Side-chain swaps in a minibinder against an allophanate hydrolase domain protein

The methionine that begins the target chain offered a binder both a flexible, nonpolar side chain and a loop backbone open to hydrogen bonding. It belonged to an allophanate hydrolase C-terminal domain-containing protein from Actinomycetes, of which the sequence here may represent a single domain. All structures and binding changes were computed from modelled interfaces, and none was measured.

Target sequence: MALIFLNGGGMRGGPLHHQLQGTPLLCVARSAPRYRYFSVGDRFPAMHASGSGRVVGEVYDVPLTVLRDHLLPAEPPELEIGVIELADGSAALATVLRDAYLDSRELTDITAVGDWRAYLAGKP

Starting 87-residue minibinder: MFEGFSDEDRNRVFRLLRRLRRLKKGIKKFSLAEKAYRYKEGVGVLLQILFILEENLSDSDYSEMSRKLFQTVLEMKIVVKDAEQAQ

Predicted starting complex, target first:
């Protein structure tokens, strides 16, 4: 079991939620105010610990085999597994933007929104 | 805590714990690039430790150890972030 913070398509109602293999939600949460938040070509969001924004997401306590065999293989190549700080000071796994992609033209800074579902809902 | 481990699993987990301690030791003194390397390596070591611990510990002991290890790696990430902001 490991705590993971999901903030994109793996959340409830998202196209990748099935990758949790039935793992129940622990709680809705926000990150600590240490992140920039990006849309990557409107395909998925990405956190990066280079800012002062908070990110809205969901916390799950997932089996390590679900993490290895389902969650991580489904992540796009722009992201890598890392450890992030939640608002309550606890640590969780999360996929974060690789440093090599910080200059990508696909990035839109959405730190001011801080919520992937809200970002998508606000699009025309 | 480790008395119930096989000799192989006990030796593996001790080696990985020692490696994690060495990655963190003095991390504030290294270059930004070395800090980042040590953090990223620490995340990988963390996951390897968790697989061994989960197979061998009670749920309560696993949860307690897992929390401490996550906090250790988070502290390394904070060192990297602080150094990035100082540049």
């Amino acid at each position: 079991m490991a705590l993971i913070f999901l903030n994109g398509g793996g959340m409830r109602g998202g196209p990748l939620h099935h990758q949790l293999q039935g793992t129940p939600l622990l709680c809705v949460a926000r990150s600590a105010p240490r992140y920039r938040y990006f849309s990557v070509g409107d395909r998925f969001p990405a956190m990066h610990a280079s800012g002062s924004g908070r990110v809205v997401g969901e916390v799950y306590d997932v089996p390590l085999t679900v993490l290895r065999d389902h969650l991580l293989p489904a992540e796009p190549p722009e992201l890598e597994i890392g450890v992030i700080e939640l608002a309550d000071g606890s640590a969780a796994l999360a996929t974060v933007l690789r440093d090599a992609y910080l200059d990508s033209r696909e990035l839109t800074d959405i730190t001011a929104v801080g919520d992937w579902r809200a970002y998508l809902a606000g699009k025309p | 805590m480790f008395e119930g481990f096989s000799d192989e699993d006990r030796n593996r987990v001790f080696r990985l714990l020692r490696r994690l301690r060495r990655l963190k030791k003095g991390i504030k003194k290294f270059s930004l690039a070395e800090k980042a390397y040590r953090y990223k390596e620490g995340v990988g070591v963390l996951l390897q430790i968790l697989f061994i611990l989960e197979e061998n510990l009670s749920d309560s002991d696993y949860s307690e150890m897992s929390r401490k290890l996550f906090q250790t790696v988070l502290e390394m990430k904070i060192v990297v972030k602080d150094a990035e902001q100082a540049q």

The binder presented its second helix (including positions 39 to 54) and its third (including 62 to 84) to the target. Its Glu54 and Tyr62 hydrogen-bonded to the backbone of target Met1, its Leu50 and Phe51 met the target helix bearing Leu64, and its Phe70, Val73 and Leu74 covered the target strands around Val83. Each mutant was made from the best design so far.

(1) With Glu54→Trp, the binder was expected to bind less tightly. The indole lay against target Met1, Pro63, Leu64 and Thr65, but the glutamate's hydrogen bond to the Met1 backbone disappeared. Broader nonpolar contact apparently did not compensate for that polar anchor.

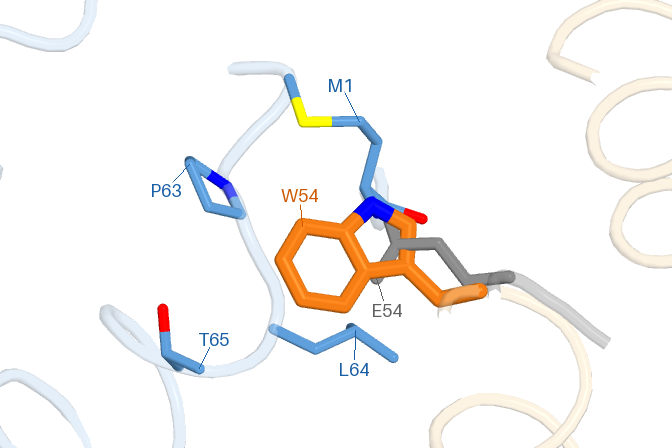
Glu54→Trp beside target Met1, Pro63, Leu64 and Thr65, with the old side chain gray, the new one orange and target residues blue. The close-ups each come from a single predicted structure, whose polar contacts are dashed; the text goes by what most predictions agree on, which may be fewer bonds.

(2) The binder was altered by Ser63→Arg, and its predicted grip tightened greatly. Serine had made no lasting contact, whereas the long, positively charged arginine lay along target Met1 and formed a salt bridge with target Asp61. The swap was carried forward.

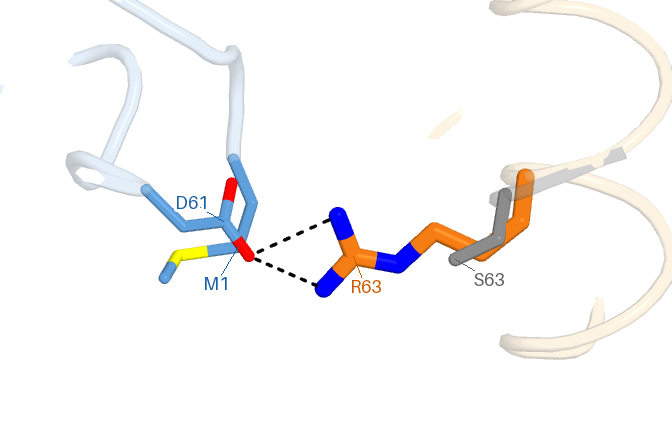
Ser63→Arg with target Met1 and Asp61.

(3) Tyr39→Leu with Phe51→Tyr left a much weaker binder in the model. Leucine could not replace the tyrosine's hydrogen bond to the backbone of target Val83, while Tyr51 kept contact with target Leu64 but not Arg68. Neither swap could be blamed alone.

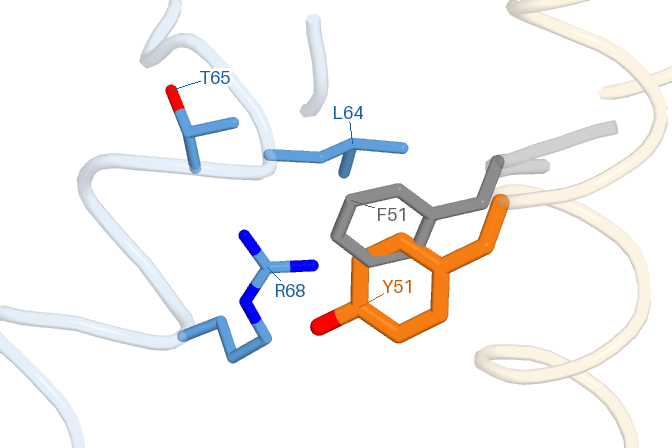
Phe51→Tyr with target Leu64, Thr65 and Arg68.

(4) The mutant carrying Phe51→Asp and Leu74→Ile was predicted to engage the target far less strongly than the best design so far. Aspartate paired with target Arg68, but binder positions 50, 51 and 54 all lost their packing against target Leu64. Ile74 retained the leucine's partners, although its different branching may also have contributed.

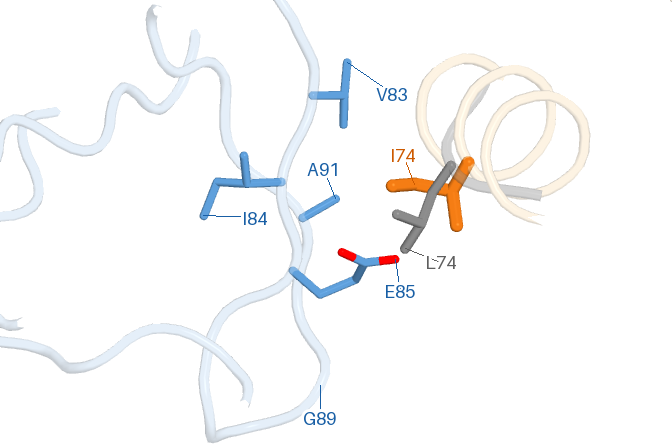
Leu74→Ile near target Val83, Glu85 and Ala91.

(5) The computed outcome of Glu54→Leu was a large loss of binding. The mutant could not be placed reliably on the target, so its contacts were unknown. A leucine side chain cannot, however, reproduce the glutamate's hydrogen bond to target Met1.

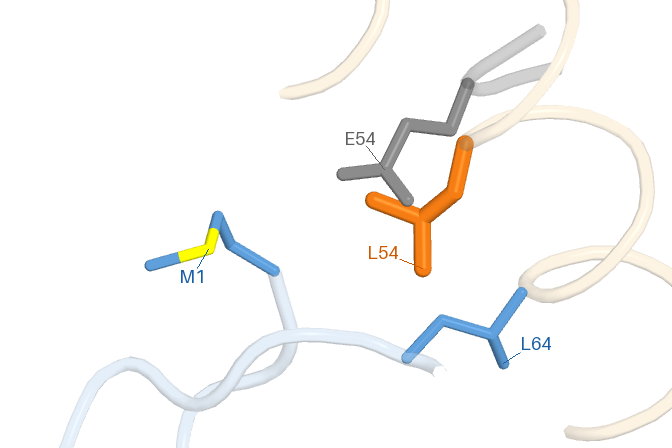
Glu54→Leu with target Met1 and Leu64.

(6) If tested, Phe51→Glu was expected to come out level with the best design so far, and it was not retained. Glutamate still rested on target Leu64 and replaced the ring's packing against target Arg68 with a salt bridge. Being longer than aspartate, it could plausibly serve both partners.

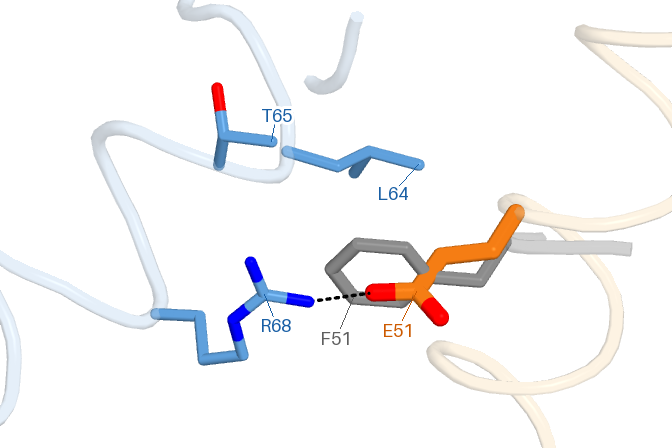
Phe51→Glu with target Leu64, Thr65 and Arg68.

(7) With Leu74→Val, the binder was expected to bind less tightly. Leucine had nestled among target Val83, Glu85 and Ala91, whereas valine only grazed Val83 and Ala91. The shorter side chain probably lacked the reach to cover these strands.

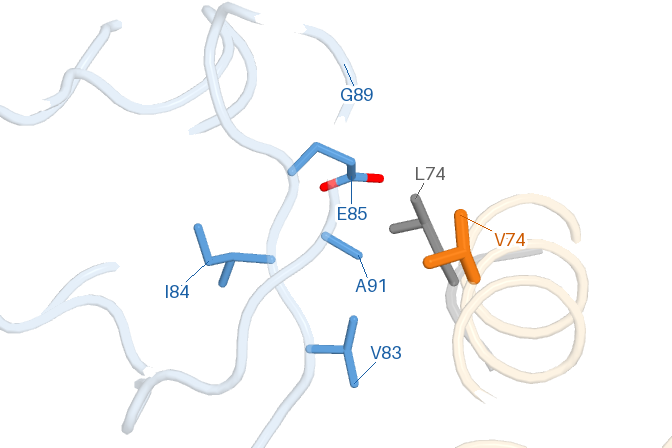
Leu74→Val near target Val83, Glu85 and Ala91.

(8) The binder was altered by Tyr39→Met and Leu46→Glu, which greatly loosened its modelled grip. The hydrogen bond from position 39 to target Val83 vanished, as did the salt bridges from binder Lys40 to target Glu80 and Asp99. Glu46 only brushed Val83, as leucine had, but charge beside that nonpolar residue may have added a penalty.

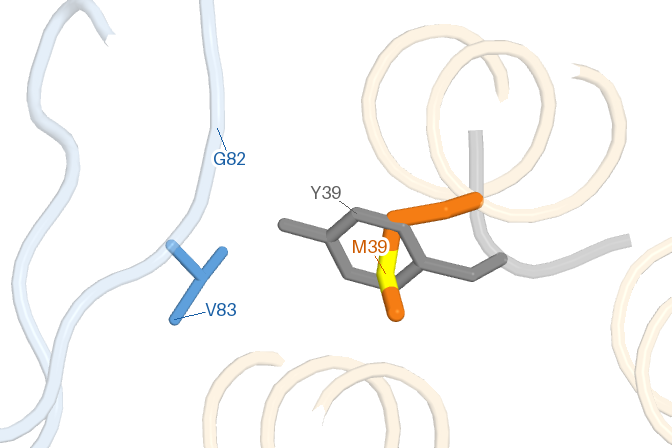
Tyr39→Met with target Gly82 and Val83.

(9) Leu74→Asn left a binder predicted to be far weaker. Asparagine stayed against target Val83 and Glu85 but lost Ala91. Its polar amide, which is costly to remove from water, presumably suited this largely nonpolar patch even less than valine did.

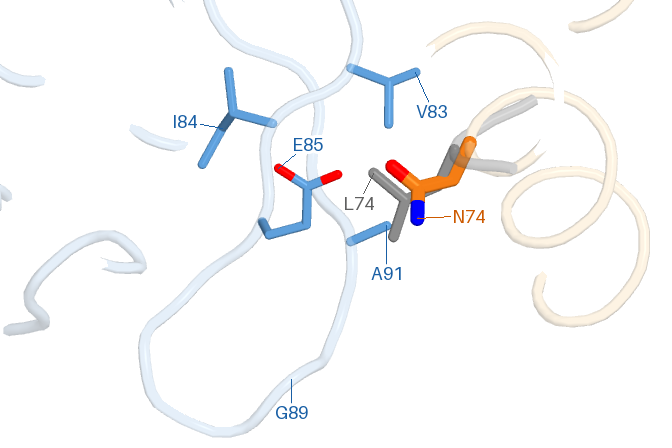
Leu74→Asn near target Val83, Glu85 and Ala91.

(10) In the model, the Arg63→Ala mutant engaged the target far less strongly than the best design so far. Alanine reached neither target Met1 nor Asp61. Since serine had also fared poorly, the arginine's benefit seemed to come from its length and charge.

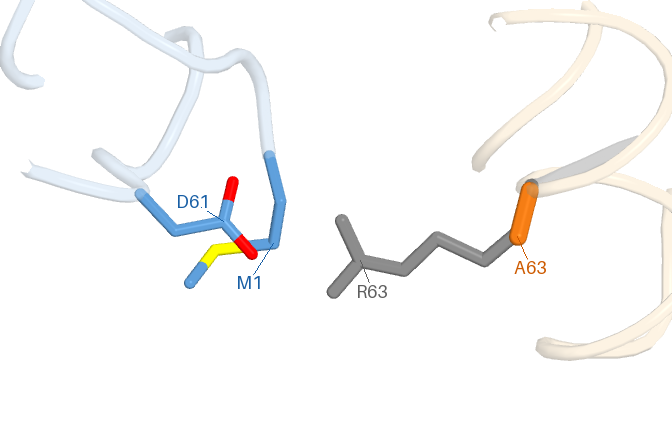
Arg63→Ala with target Met1 and Asp61.

(11) The predicted outcome of Lys40→Arg with Arg63→Ser was a large loss of binding. Arg40 kept the salt bridge to target Asp99 but not to Glu80, and Ser63 gave up target Met1 and Asp61. Undoing the earlier gain at position 63 could have explained much of this, though the effect of Arg40 was not isolated.

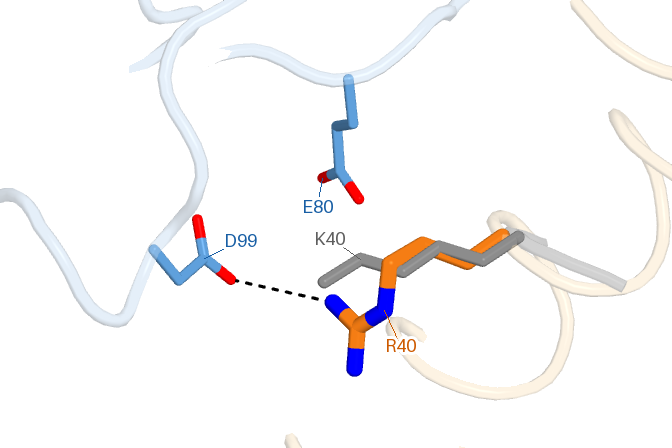
Lys40→Arg with target Glu80 and Asp99.

(12) If tested, Lys40→Asn with Lys81→Asp was expected to come out ahead of the best design so far. Asn40 surrendered the salt bridges to target Glu80 and Asp99, while Asp81 formed one with target Arg34, where lysine had placed a like charge. Correcting that mismatch plausibly outweighed any loss, but the swaps were not separated. Both were carried forward.

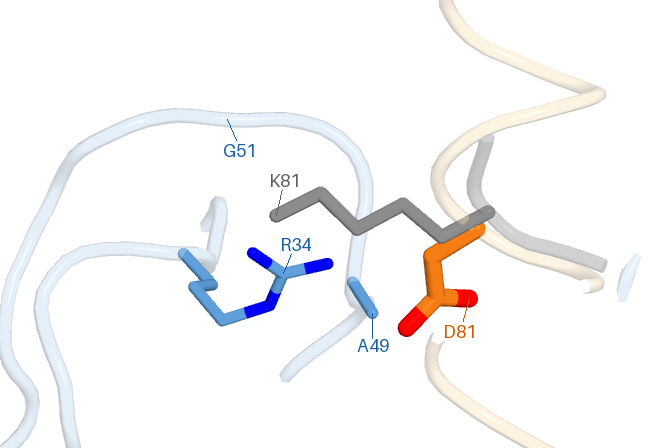
Lys81→Asp with target Arg34, Ala49 and Gly51.

(13) With Glu54→Asp and Tyr62→Phe, the binder was expected to bind less tightly. Asp54 still touched target Leu64 and Phe62 still touched target Met1, but neither hydrogen-bonded to the Met1 backbone, presumably because one was too short and the other lacked a hydroxyl. Binder Asp81 also lost its bridge to target Arg34.

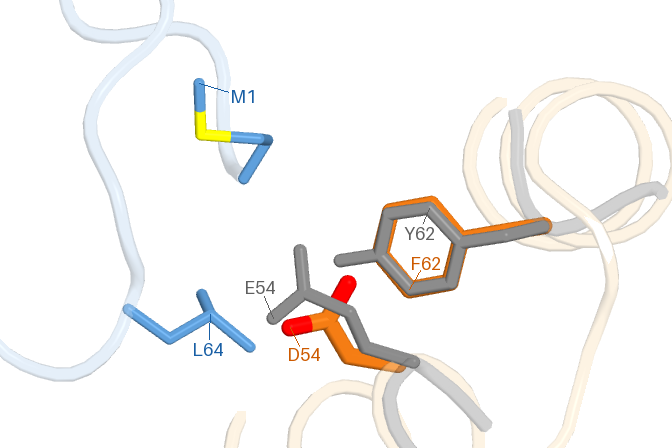
Glu54→Asp and Tyr62→Phe with target Met1 and Leu64.

(14) The binder was altered by Glu54→Tyr and Val73→Trp, and its computed grip loosened greatly. Tyr54 met target Met1 without the hydrogen bond, and Trp73 merely skimmed target Val83. Binder Phe70 lost target Val83, Ala91 and Ala92, suggesting that the added bulk disturbed the fit.

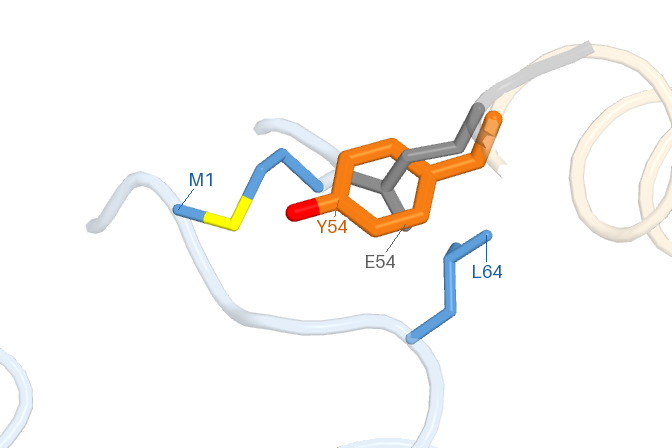
Glu54→Tyr with target Met1 and Leu64.

(15) Phe70→Thr left a binder predicted to be stronger, and it was carried forward. Threonine kept target Val83 and Ala91 but released Ala92 and Leu93, while binder Leu74 gained target Ile84. A smaller residue may have let the helix settle better, although the contacts alone did not explain the gain.

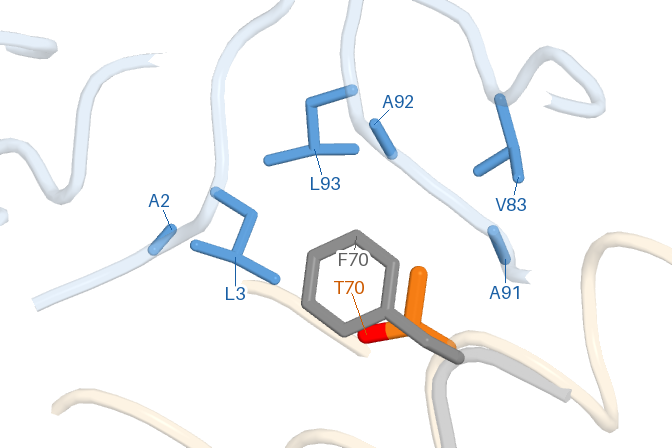
Phe70→Thr near target Val83, Ala91, Ala92 and Leu93.

(16) The Phe51→Val mutant was predicted to engage the target about as strongly as the best design so far, and it was set aside. Valine lost target Arg68 and scarcely reached Leu64, which also parted from binder Leu50. As with glutamate, the aromatic ring appeared dispensable.

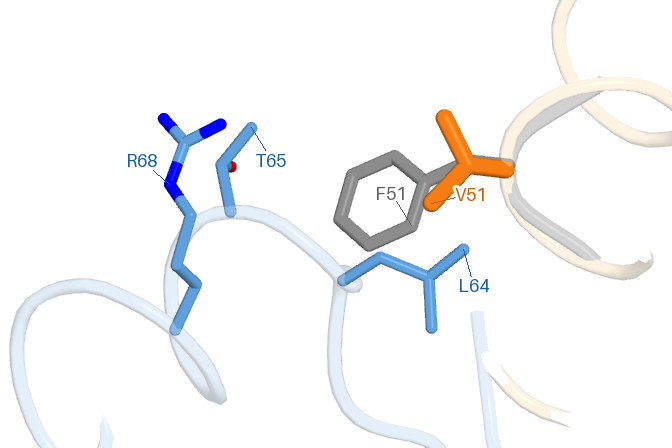
Phe51→Val with target Leu64, Thr65 and Arg68.

(17) The computed outcome of Leu50→Val was essentially no change in binding, and leucine was kept. Either side chain rested against target Leu64, so the leucine's extra length seemed to add little.

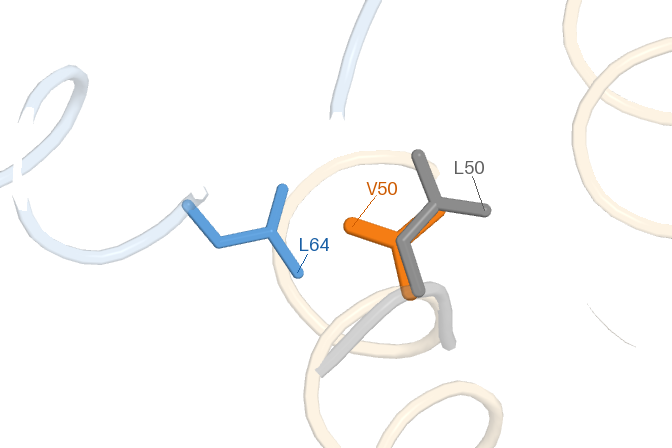
Leu50→Val with target Leu64.

(18) If tested, Glu84→Tyr was expected to come out roughly level with the best design so far, and it was not adopted. Tyrosine removed a like charge near target Asp99 and made only glancing contact with target Ser50 and Leu102, suggesting a peripheral position.

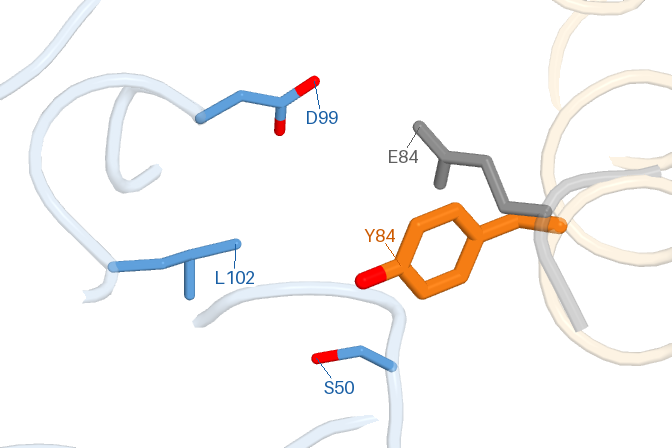
Glu84→Tyr with target Ser50, Asp99 and Leu102.

The best design overall was mutant 15, which combined Lys40→Asn, Ser63→Arg, Phe70→Thr and Lys81→Asp. It was predicted to bind far better than the start, and its interface was modelled with confidence.

Final sequence: MFEGFSDEDRNRVFRLLRRLRRLKKGIKKFSLAEKAYRYNEGVGVLLQILFILEENLSDSDYREMSRKLTQTVLEMKIVVDDAEQAQ

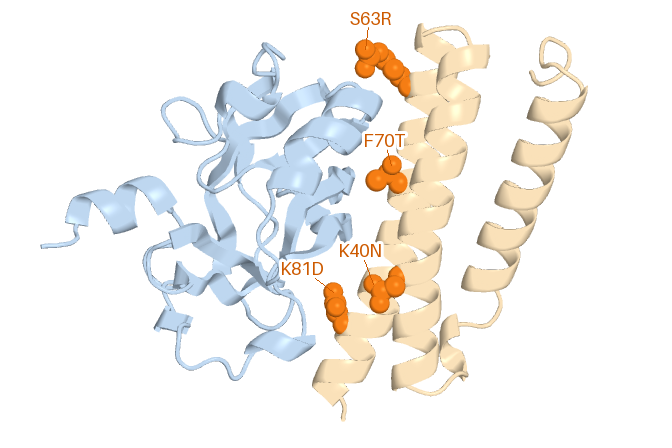
The final complex, with the target pale blue, the binder pale orange and side chains that differ from the start as orange spheres.

The predictions favored a binder that matched the target's charges at particular sites. The clearest preference was for a long, positive arginine at binder position 63, facing target Asp61. An acid at position 81 also appeared useful, though it arrived together with Asn40; in the final design, binder Asp81 and Asp82 both paired with target Arg34.

Hydrogen bonds to the target backbone were likewise favored, from binder Glu54 and Tyr62 to Met1 and from binder Tyr39 to Val83. The case was firmest for Glu54, since the tyrosines were changed only in double mutants. Over target Val83 and Ala91, the model preferred leucine at binder position 74 and threonine rather than phenylalanine at 70, whereas positions 50, 51 and 84 tolerated the single swaps tried. The predictions argued against small residues at 63, hydrophobic replacements at 54, shorter or polar residues at 74 and, more tentatively, the loss of either tyrosine or added bulk at 73.